Engineer: The target is protocatechuate 3,4-dioxygenase from Myxococcia, possibly a single domain of it.

Target sequence: MCGNYPDPFTRGLGPVCELTCAATLGPCYADTIERKDISEGQPGLPVRLALKIVDTDCNPVADAEVDIWHTSADGYYSGDDASAMCTLGNPAAEAARWMRGVQTTDAEGRVDFDTCFPGWYSGRTIHIHFQIRIGGTEFVTSQLFFDDALSDEIVASEPVYSDRGPRDTTNANDNVIGGGDIENVVLQTERQSDGAMLAWRTLVLRTSTGTPLCQI

Starting binder: QFFDFEYLTKEEFDKLFKRFLKWLEEKGLSFDPSDLIEELDRFAEEEGVPEEEYEDFRRYVLKFFKVKQ

Modelled complex:
Amino acid sequence: MCGNYPDPFTRGLGPVCELTCAATLGPCYADTIERKDISEGQPGLPVRLALKIVDTDCNPVADAEVDIWHTSADGYYSGDDASAMCTLGNPAAEAARWMRGVQTTDAEGRVDFDTCFPGWYSGRTIHIHFQIRIGGTEFVTSQLFFDDALSDEIVASEPVYSDRGPRDTTNANDNVIGGGDIENVVLQTERQSDGAMLAWRTLVLRTSTGTPLCQI
Amino acid sequence: QFFDFEYLTKEEFDKLFKRFLKWLEEKGLSFDPSDLIEELDRFAEEEGVPEEEYEDFRRYVLKFFKVKQ
């Protein structure tokens, strides 16, 4: 995917930058690659993931590493150093690194990724894992989500996802989500004229690791 | 952290999980979370998985796939 898409961050920040709450790392993190296109050509609905990282004073955070990982369209992870449950023992997945990448924020706190819409796996809503580090130090580990109606539409209508039937877990019933309001970690989305999805979210970091994190 | 093993290492867990997948294949069965409890128990009995190692194995397979016990 190599389209030029509009900047989705055209409105200023509101008066309050509410801290992004943490979520479980899970067992599926594995070694990653510094790159923008994380798909390795895997099938899937193309997604331009656009993130803006600010602190609780609403200042952009430059030079932060934004590390993301998620499933293929078929709902499993890549990497031979993730748990075998994550790859379901698939040798091609173990040999690959697709859907893993890290980018460093620019002066405006921005990163972009080119990826695919994640496939579901049993017991979890559709999600993208992320960790944000500054100088190698973890500032947050959390997850990004899509709107439930959107996820259901994609899973039902797109051939690469629909042959597995409907997902068994939504944002509304995922036990990993702690029952709080997840609005701050649901991606805003807009389909583009070329068929790709532009997905975006501002994420808010604490100003020091001494500040406690809330949990989703 | 997801794992807090009493009896297995992560390497032993992953090896055991791959053995389970191979055992399913040899039985002509596919991996299906709805069948996991019965199939894990049968696998452990037939393959002679020691009870303590099976305790860790069963716990974390069911936890990951969100299977209610």

Analyst: Every structure and outcome here is a computed prediction, not a laboratory measurement.

Engineer: The first mutant changes the binder's phenylalanine 2 to glutamine, tyrosine 60 to tryptophan and lysine 66 to arginine. On the target, Phe2 touches Pro27, Tyr60 grazes Met85, and Lys66 meets Gly123 and Arg124. What happens?

Analyst: This is predicted to weaken binding sharply. Gln2 makes no lasting contact, Trp60 still only grazes Met85, and Arg66 keeps just Gly123. Losing the ring against proline may contribute.

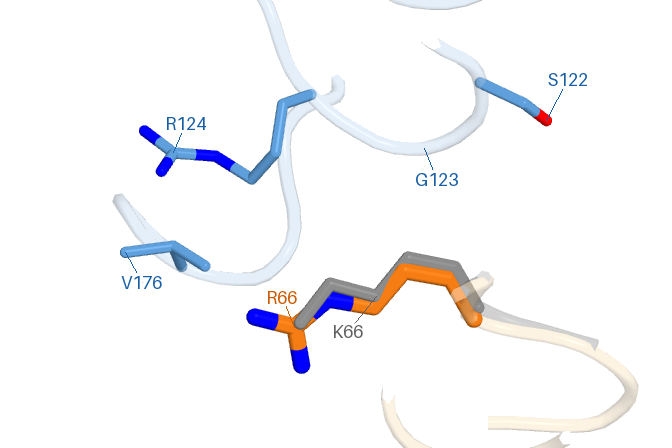
Lysine 66 to arginine near target Gly123 and Arg124, with the old side chain gray, the new orange and target residues blue. Only one of the repeated predictions is pictured each time, with dashes for its possible hydrogen bonds; the text counts only contacts that most of the models share.

Engineer: From the start again, what about tyrosine 60 to threonine, beside target Met85, and lysine 66 to glutamate, beside target Gly123 and Arg124?

Analyst: The pair is expected to help, and becomes the incumbent. Thr60 settles against Met85 while binder Val61 loosens from it, and Glu66 touches Gly123. Removing a positive charge near Arg124 could be useful, though no salt bridge appears.

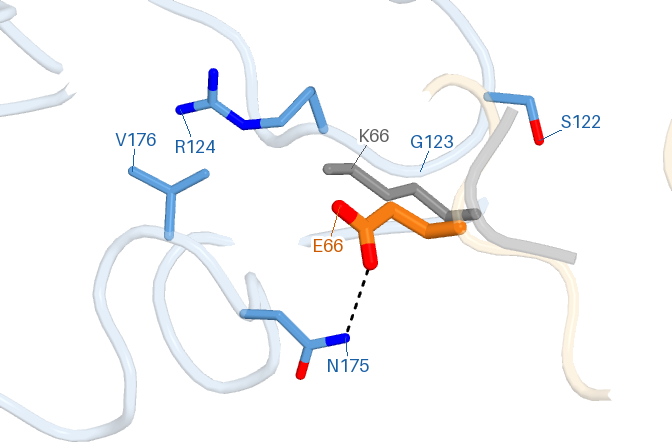
Lysine 66 to glutamate near target Gly123 and Arg124.

Engineer: Suppose we change phenylalanine 64 to leucine, phenylalanine 65 to methionine and glutamate 66 to lysine. Phe64 contacts target Pro27, Cys28, Met85 and Tyr121; Phe65 contacts Met85 and Leu88; Glu66 contacts Gly123.

Analyst: The predicted effect is strongly negative, with no reliable binding position. The two rings in helix 3 probably cover this nonpolar patch better than aliphatic chains can.

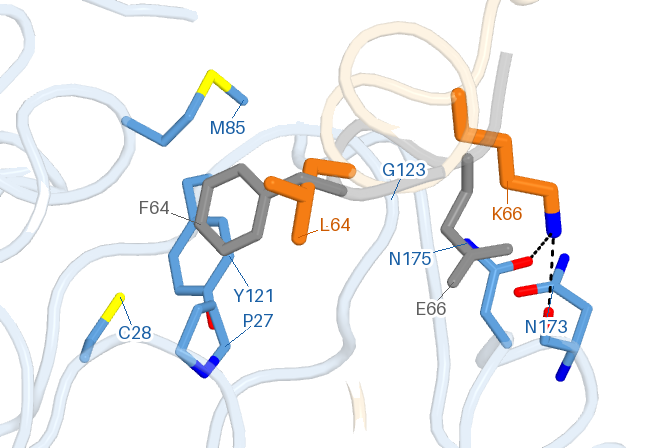
Phenylalanine 64 to leucine and glutamate 66 to lysine, with target Pro27, Cys28, Met85, Tyr121 and Gly123.

Engineer: And phenylalanine 65 to tryptophan with glutamate 66 to phenylalanine, at those same contacts?

Analyst: That is computed to be highly unfavorable. Trp65 lies against target Ser122 instead of Met85 and Leu88, Phe66 skims Asn175, and binder Phe64 loses Tyr121. Tryptophan may be too bulky here.

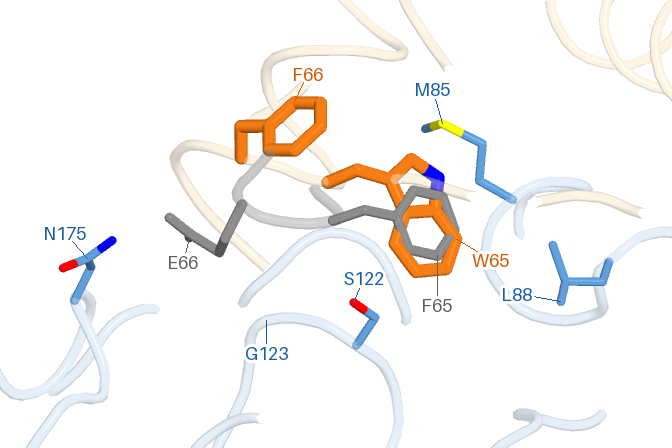
Phenylalanine 65 to tryptophan and glutamate 66 to phenylalanine, with target Met85, Leu88, Ser122 and Asn175.

Engineer: Take phenylalanine 13 to tyrosine, phenylalanine 17 to arginine and valine 61 to methionine. Phe13 rests on target Met85, Phe17 spans Ala84, Met85 and Leu88, and Val61 brushes Met85.

Analyst: These are predicted to diminish binding greatly, leaving the placement uncertain. Putting arginine's charge against three nonpolar residues is a likely cause.

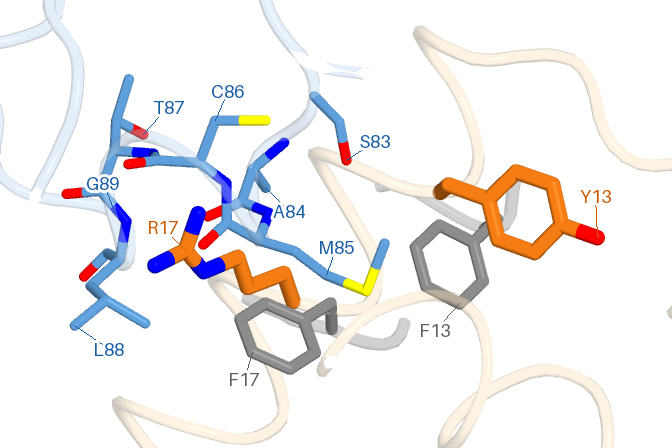
Phenylalanine 17 to arginine and phenylalanine 13 to tyrosine, overlaid on the earlier pose near target Ala84, Met85 and Leu88.

Engineer: How about phenylalanine 3 to tyrosine, lysine 18 to arginine and glutamate 66 to leucine? On the target, Phe3 touches Pro27 and Met85, Lys18 touches Ala84 and forms a salt bridge with Glu94, and Glu66 meets Gly123.

Analyst: They are predicted to boost binding, and all are carried forward. Tyr3 keeps only Pro27, Arg18 preserves both interactions, and Leu66 grazes Gly123. Binder Asp14 loses its Ser83 contacts and its packing against Ala84. Arginine might pair better with glutamate, but the contacts don't explain the gain.

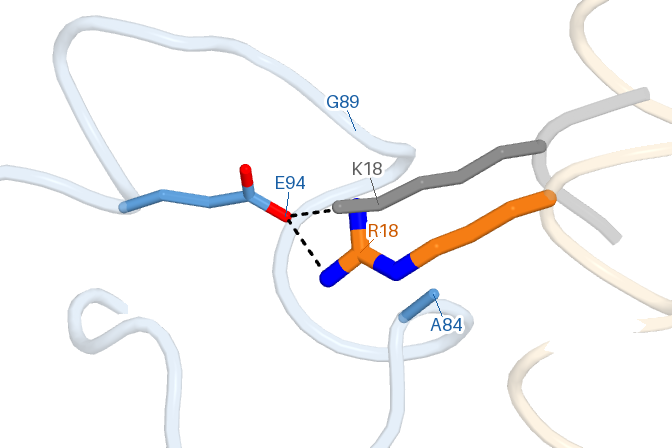
Lysine 18 to arginine beside target Ala84 and Glu94.

Engineer: What of arginine 18 to alanine, at that bridge, with valine 67 to glutamate? Val67 leans on target Asp168.

Analyst: Expect this to hurt predicted binding considerably. Ala18 loses contact and Glu67 just reaches target Asn175, although binder Asp14 regains its hydrogen bond to Ser83. The missing salt bridge, or an acid near Asp168, could be responsible.

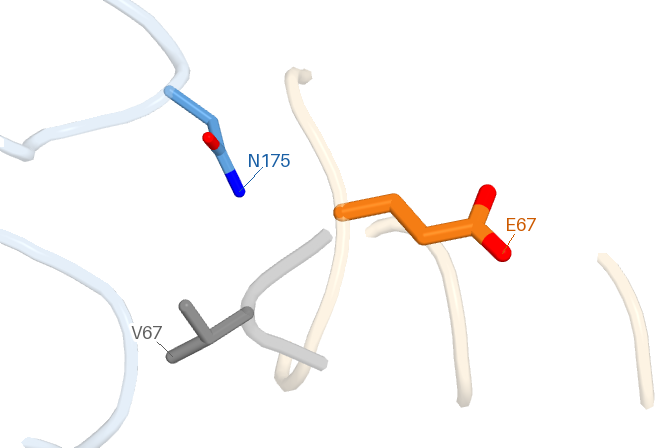
Valine 67 to glutamate near target Asn175, with the old binder overlaid on the new pose.

Engineer: Consider aspartate 14 to threonine and valine 67 to serine. Asp14 hydrogen-bonds to the backbone of target Ala84, and Val67 touches Asp168.

Analyst: The predicted effect is negative, and large. Ser67 gains hydrogen bonds with target Gly123 and Asn175, but Thr14 only brushes Ala84, and binder Lys68 leaves Asn175. The new bonds may not repay the loss of aspartate's anchor.

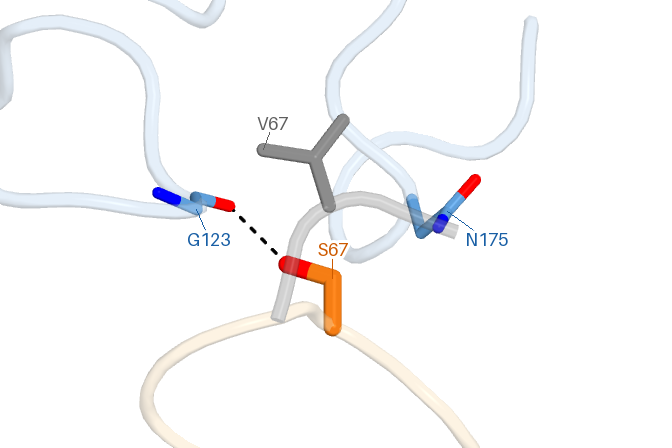
Valine 67 to serine near target Gly123 and Asn175, with the old binder overlaid on the new pose.

Engineer: Now tyrosine 3 to phenylalanine, phenylalanine 13 to methionine and phenylalanine 65 to methionine. Tyr3 touches target Pro27 and Phe13 touches Met85. Phe65 covers Met85 and Leu88, its backbone hydrogen-bonding to Ser122.

Analyst: The combination is computed to be very unfavorable, and no dependable pose emerges. Flexible methionines may be poor replacements for rigid rings around Met85.

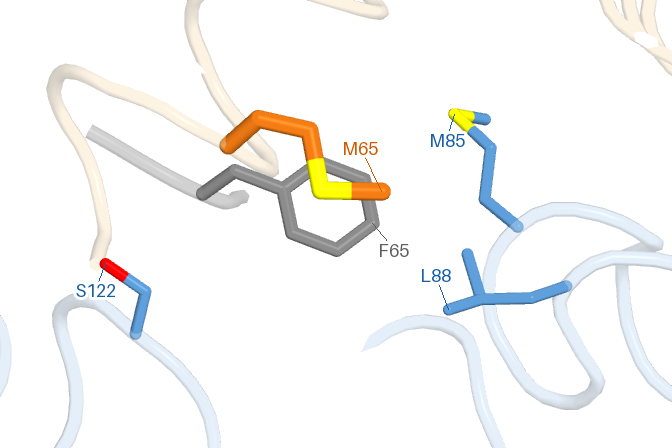
Phenylalanine 65 to methionine with target Met85, Leu88 and Ser122.

Engineer: What about phenylalanine 2 to leucine and phenylalanine 17 to leucine? Phe2 now contacts target Gly26, Pro27 and Met85, while Phe17 spans Ala84, Met85 and Leu88.

Analyst: Binding is predicted to weaken greatly, with no trustworthy placement. Both substitutions stay nonpolar, which suggests that size and flatness matter in at least one position.

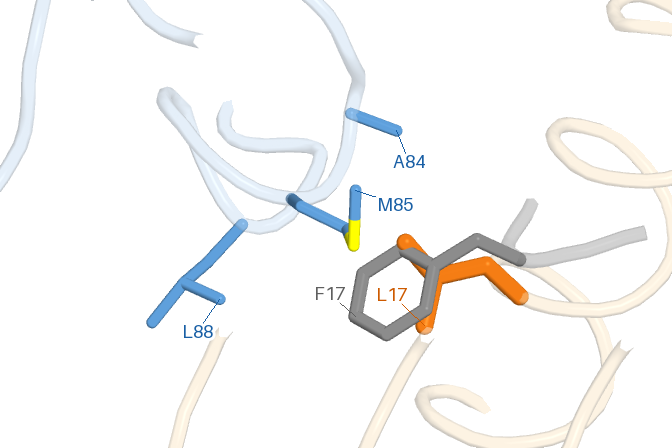
Phenylalanine 17 to leucine with target Ala84, Met85 and Leu88.

Engineer: Suppose phenylalanine 2 to leucine comes with phenylalanine 31 to lysine and phenylalanine 65 to isoleucine. Phe2 and Phe65 sit as before, and Phe31 touches target Leu88.

Analyst: This is expected to hurt badly, and the pose is again uncertain. Removing three rings probably strips too much nonpolar contact, though their shares can't be separated.

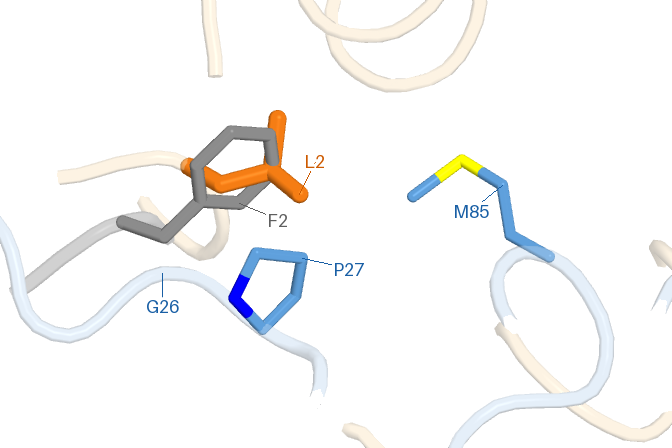
Phenylalanine 2 to leucine with target Gly26, Pro27 and Met85.

Engineer: And phenylalanine 64 to valine with lysine 68 to glutamine? Phe64 reaches target Pro27, Cys28, Met85 and Tyr121; Lys68 rests on Asn175.

Analyst: They are predicted to diminish binding steeply. Val64 keeps only Pro27 and Met85, and Gln68 skims target Thr24 and Val176. Binder Tyr3 and Asp14 gain contacts, but Phe65 loses its bond to Ser122 and Val67 leaves Asp168. Valine seems too short to span the site.

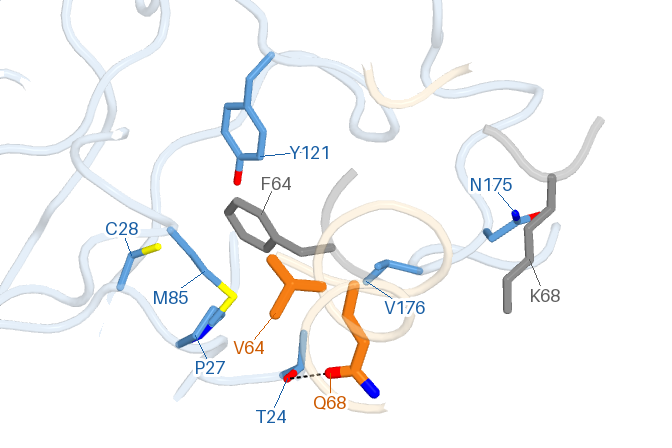
Phenylalanine 64 to valine and lysine 68 to glutamine, with target Pro27, Cys28, Met85, Tyr121 and Asn175.

Engineer: Take aspartate 14 to arginine, at the bond to target Ala84, and phenylalanine 64 to methionine, at that same site.

Analyst: The computed result is strongly unfavorable, without a credible pose. Arginine cannot accept a hydrogen bond as aspartate does, and methionine lacks the broad ring; either might matter.

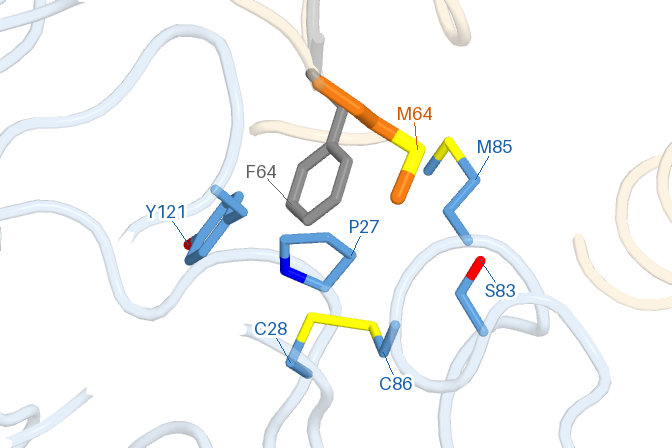
Phenylalanine 64 to methionine, overlaid on the earlier pose near target Pro27, Cys28, Met85 and Tyr121.

Engineer: How do arginine 18 to isoleucine, leucine 21 to glutamate and phenylalanine 65 to leucine fare? Arg18 engages target Ala84 and Glu94, Leu21 touches Leu88, and Phe65 meets Met85, Leu88 and Ser122.

Analyst: The predicted effect is heavily negative, and the binder sits differently. Ile18 and Glu21 hold no stable contacts, while Leu65 keeps only Met85. Losing both the salt bridge and packing around Leu88 plausibly dislodges it.

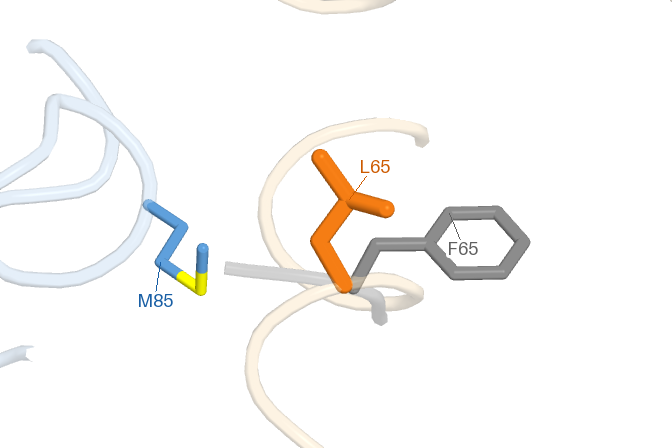
Phenylalanine 65 to leucine near target Met85, with the old binder overlaid on the new pose.

Engineer: What about phenylalanine 31 to glutamine and leucine 66 to valine? Phe31 touches target Leu88, and Leu66 grazes Gly123.

Analyst: This is expected to hurt, though less severely. Neither new residue keeps contact, and binder Val67 and Lys68 lose theirs. Binder Pro33 picks up Leu88, Tyr3 bonds to Ser83 and Phe64 reaches Cys86, perhaps partly compensating.

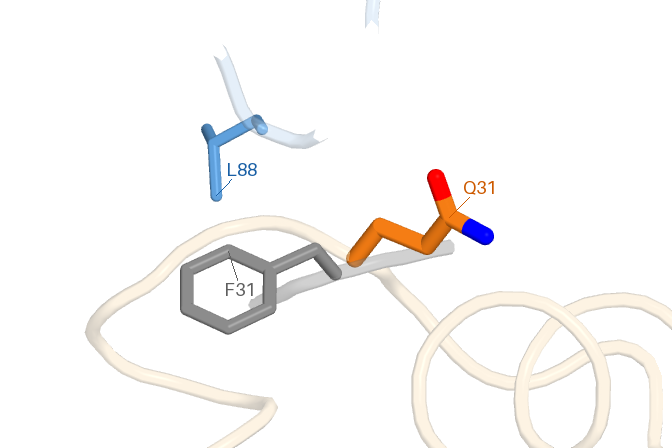
Phenylalanine 31 to glutamine beside target Leu88.

Engineer: And serine 30 to proline with valine 67 to glycine? Ser30 has no regular target contact, and Val67 leans on target Asp168.

Analyst: The pair is predicted to strengthen binding and becomes the incumbent. Pro30 stays off the target, while the Gly67 backbone hydrogen-bonds to Asn175. Binder Phe65 gains a backbone-to-backbone bond with Gly123, and Lys68 leaves Asn175. Glycine may let the tail fit closer, and proline may stiffen its own loop, but neither is tested alone.

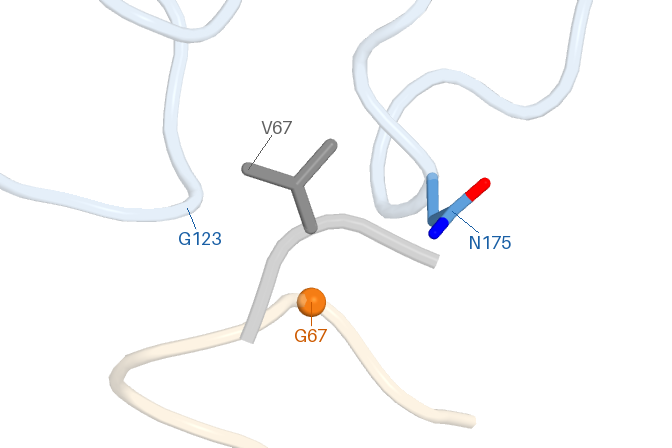
Valine 67 to glycine near target Gly123 and Asn175, with the old binder overlaid on the new pose.

Engineer: Which design is best overall?

Analyst: That one, with a confidently modelled interface and much stronger predicted binding than the start. It carries Tyr3, Arg18, Pro30, Thr60, Leu66 and Gly67.

Final binder: QFYDFEYLTKEEFDKLFRRFLKWLEEKGLPFDPSDLIEELDRFAEEEGVPEEEYEDFRRTVLKFFLGKQ

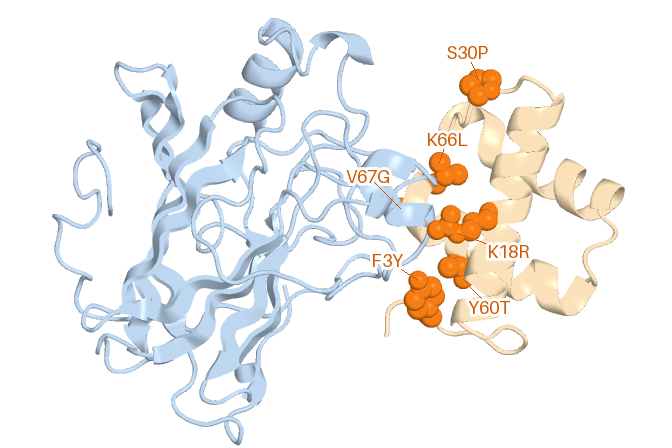
The final complex, with the target pale blue, the binder pale orange and side chains that differ from the start as orange spheres.

Engineer: What does this target want from a binder?

Analyst: The predictions favor aromatic coverage of the target's Pro27, Met85 and Leu88. Binder phenylalanines 2, 13, 17, 64 and 65 surround Met85, Tyr3 covers Pro27, and Leu21 and Phe31 add to Leu88. For polar anchors, they favor aspartate at binder position 14 for the target's Ala84 backbone, and a long positive side chain at 18 for Glu94. The best design also has glycine at 67, with tail backbone bonds to target Ser122, Gly123 and Asn175.

They disfavor shrinking those phenylalanines, making them polar, enlarging position 65 to tryptophan, or removing either anchor. Since substitutions always come in groups, these preferences remain inferences.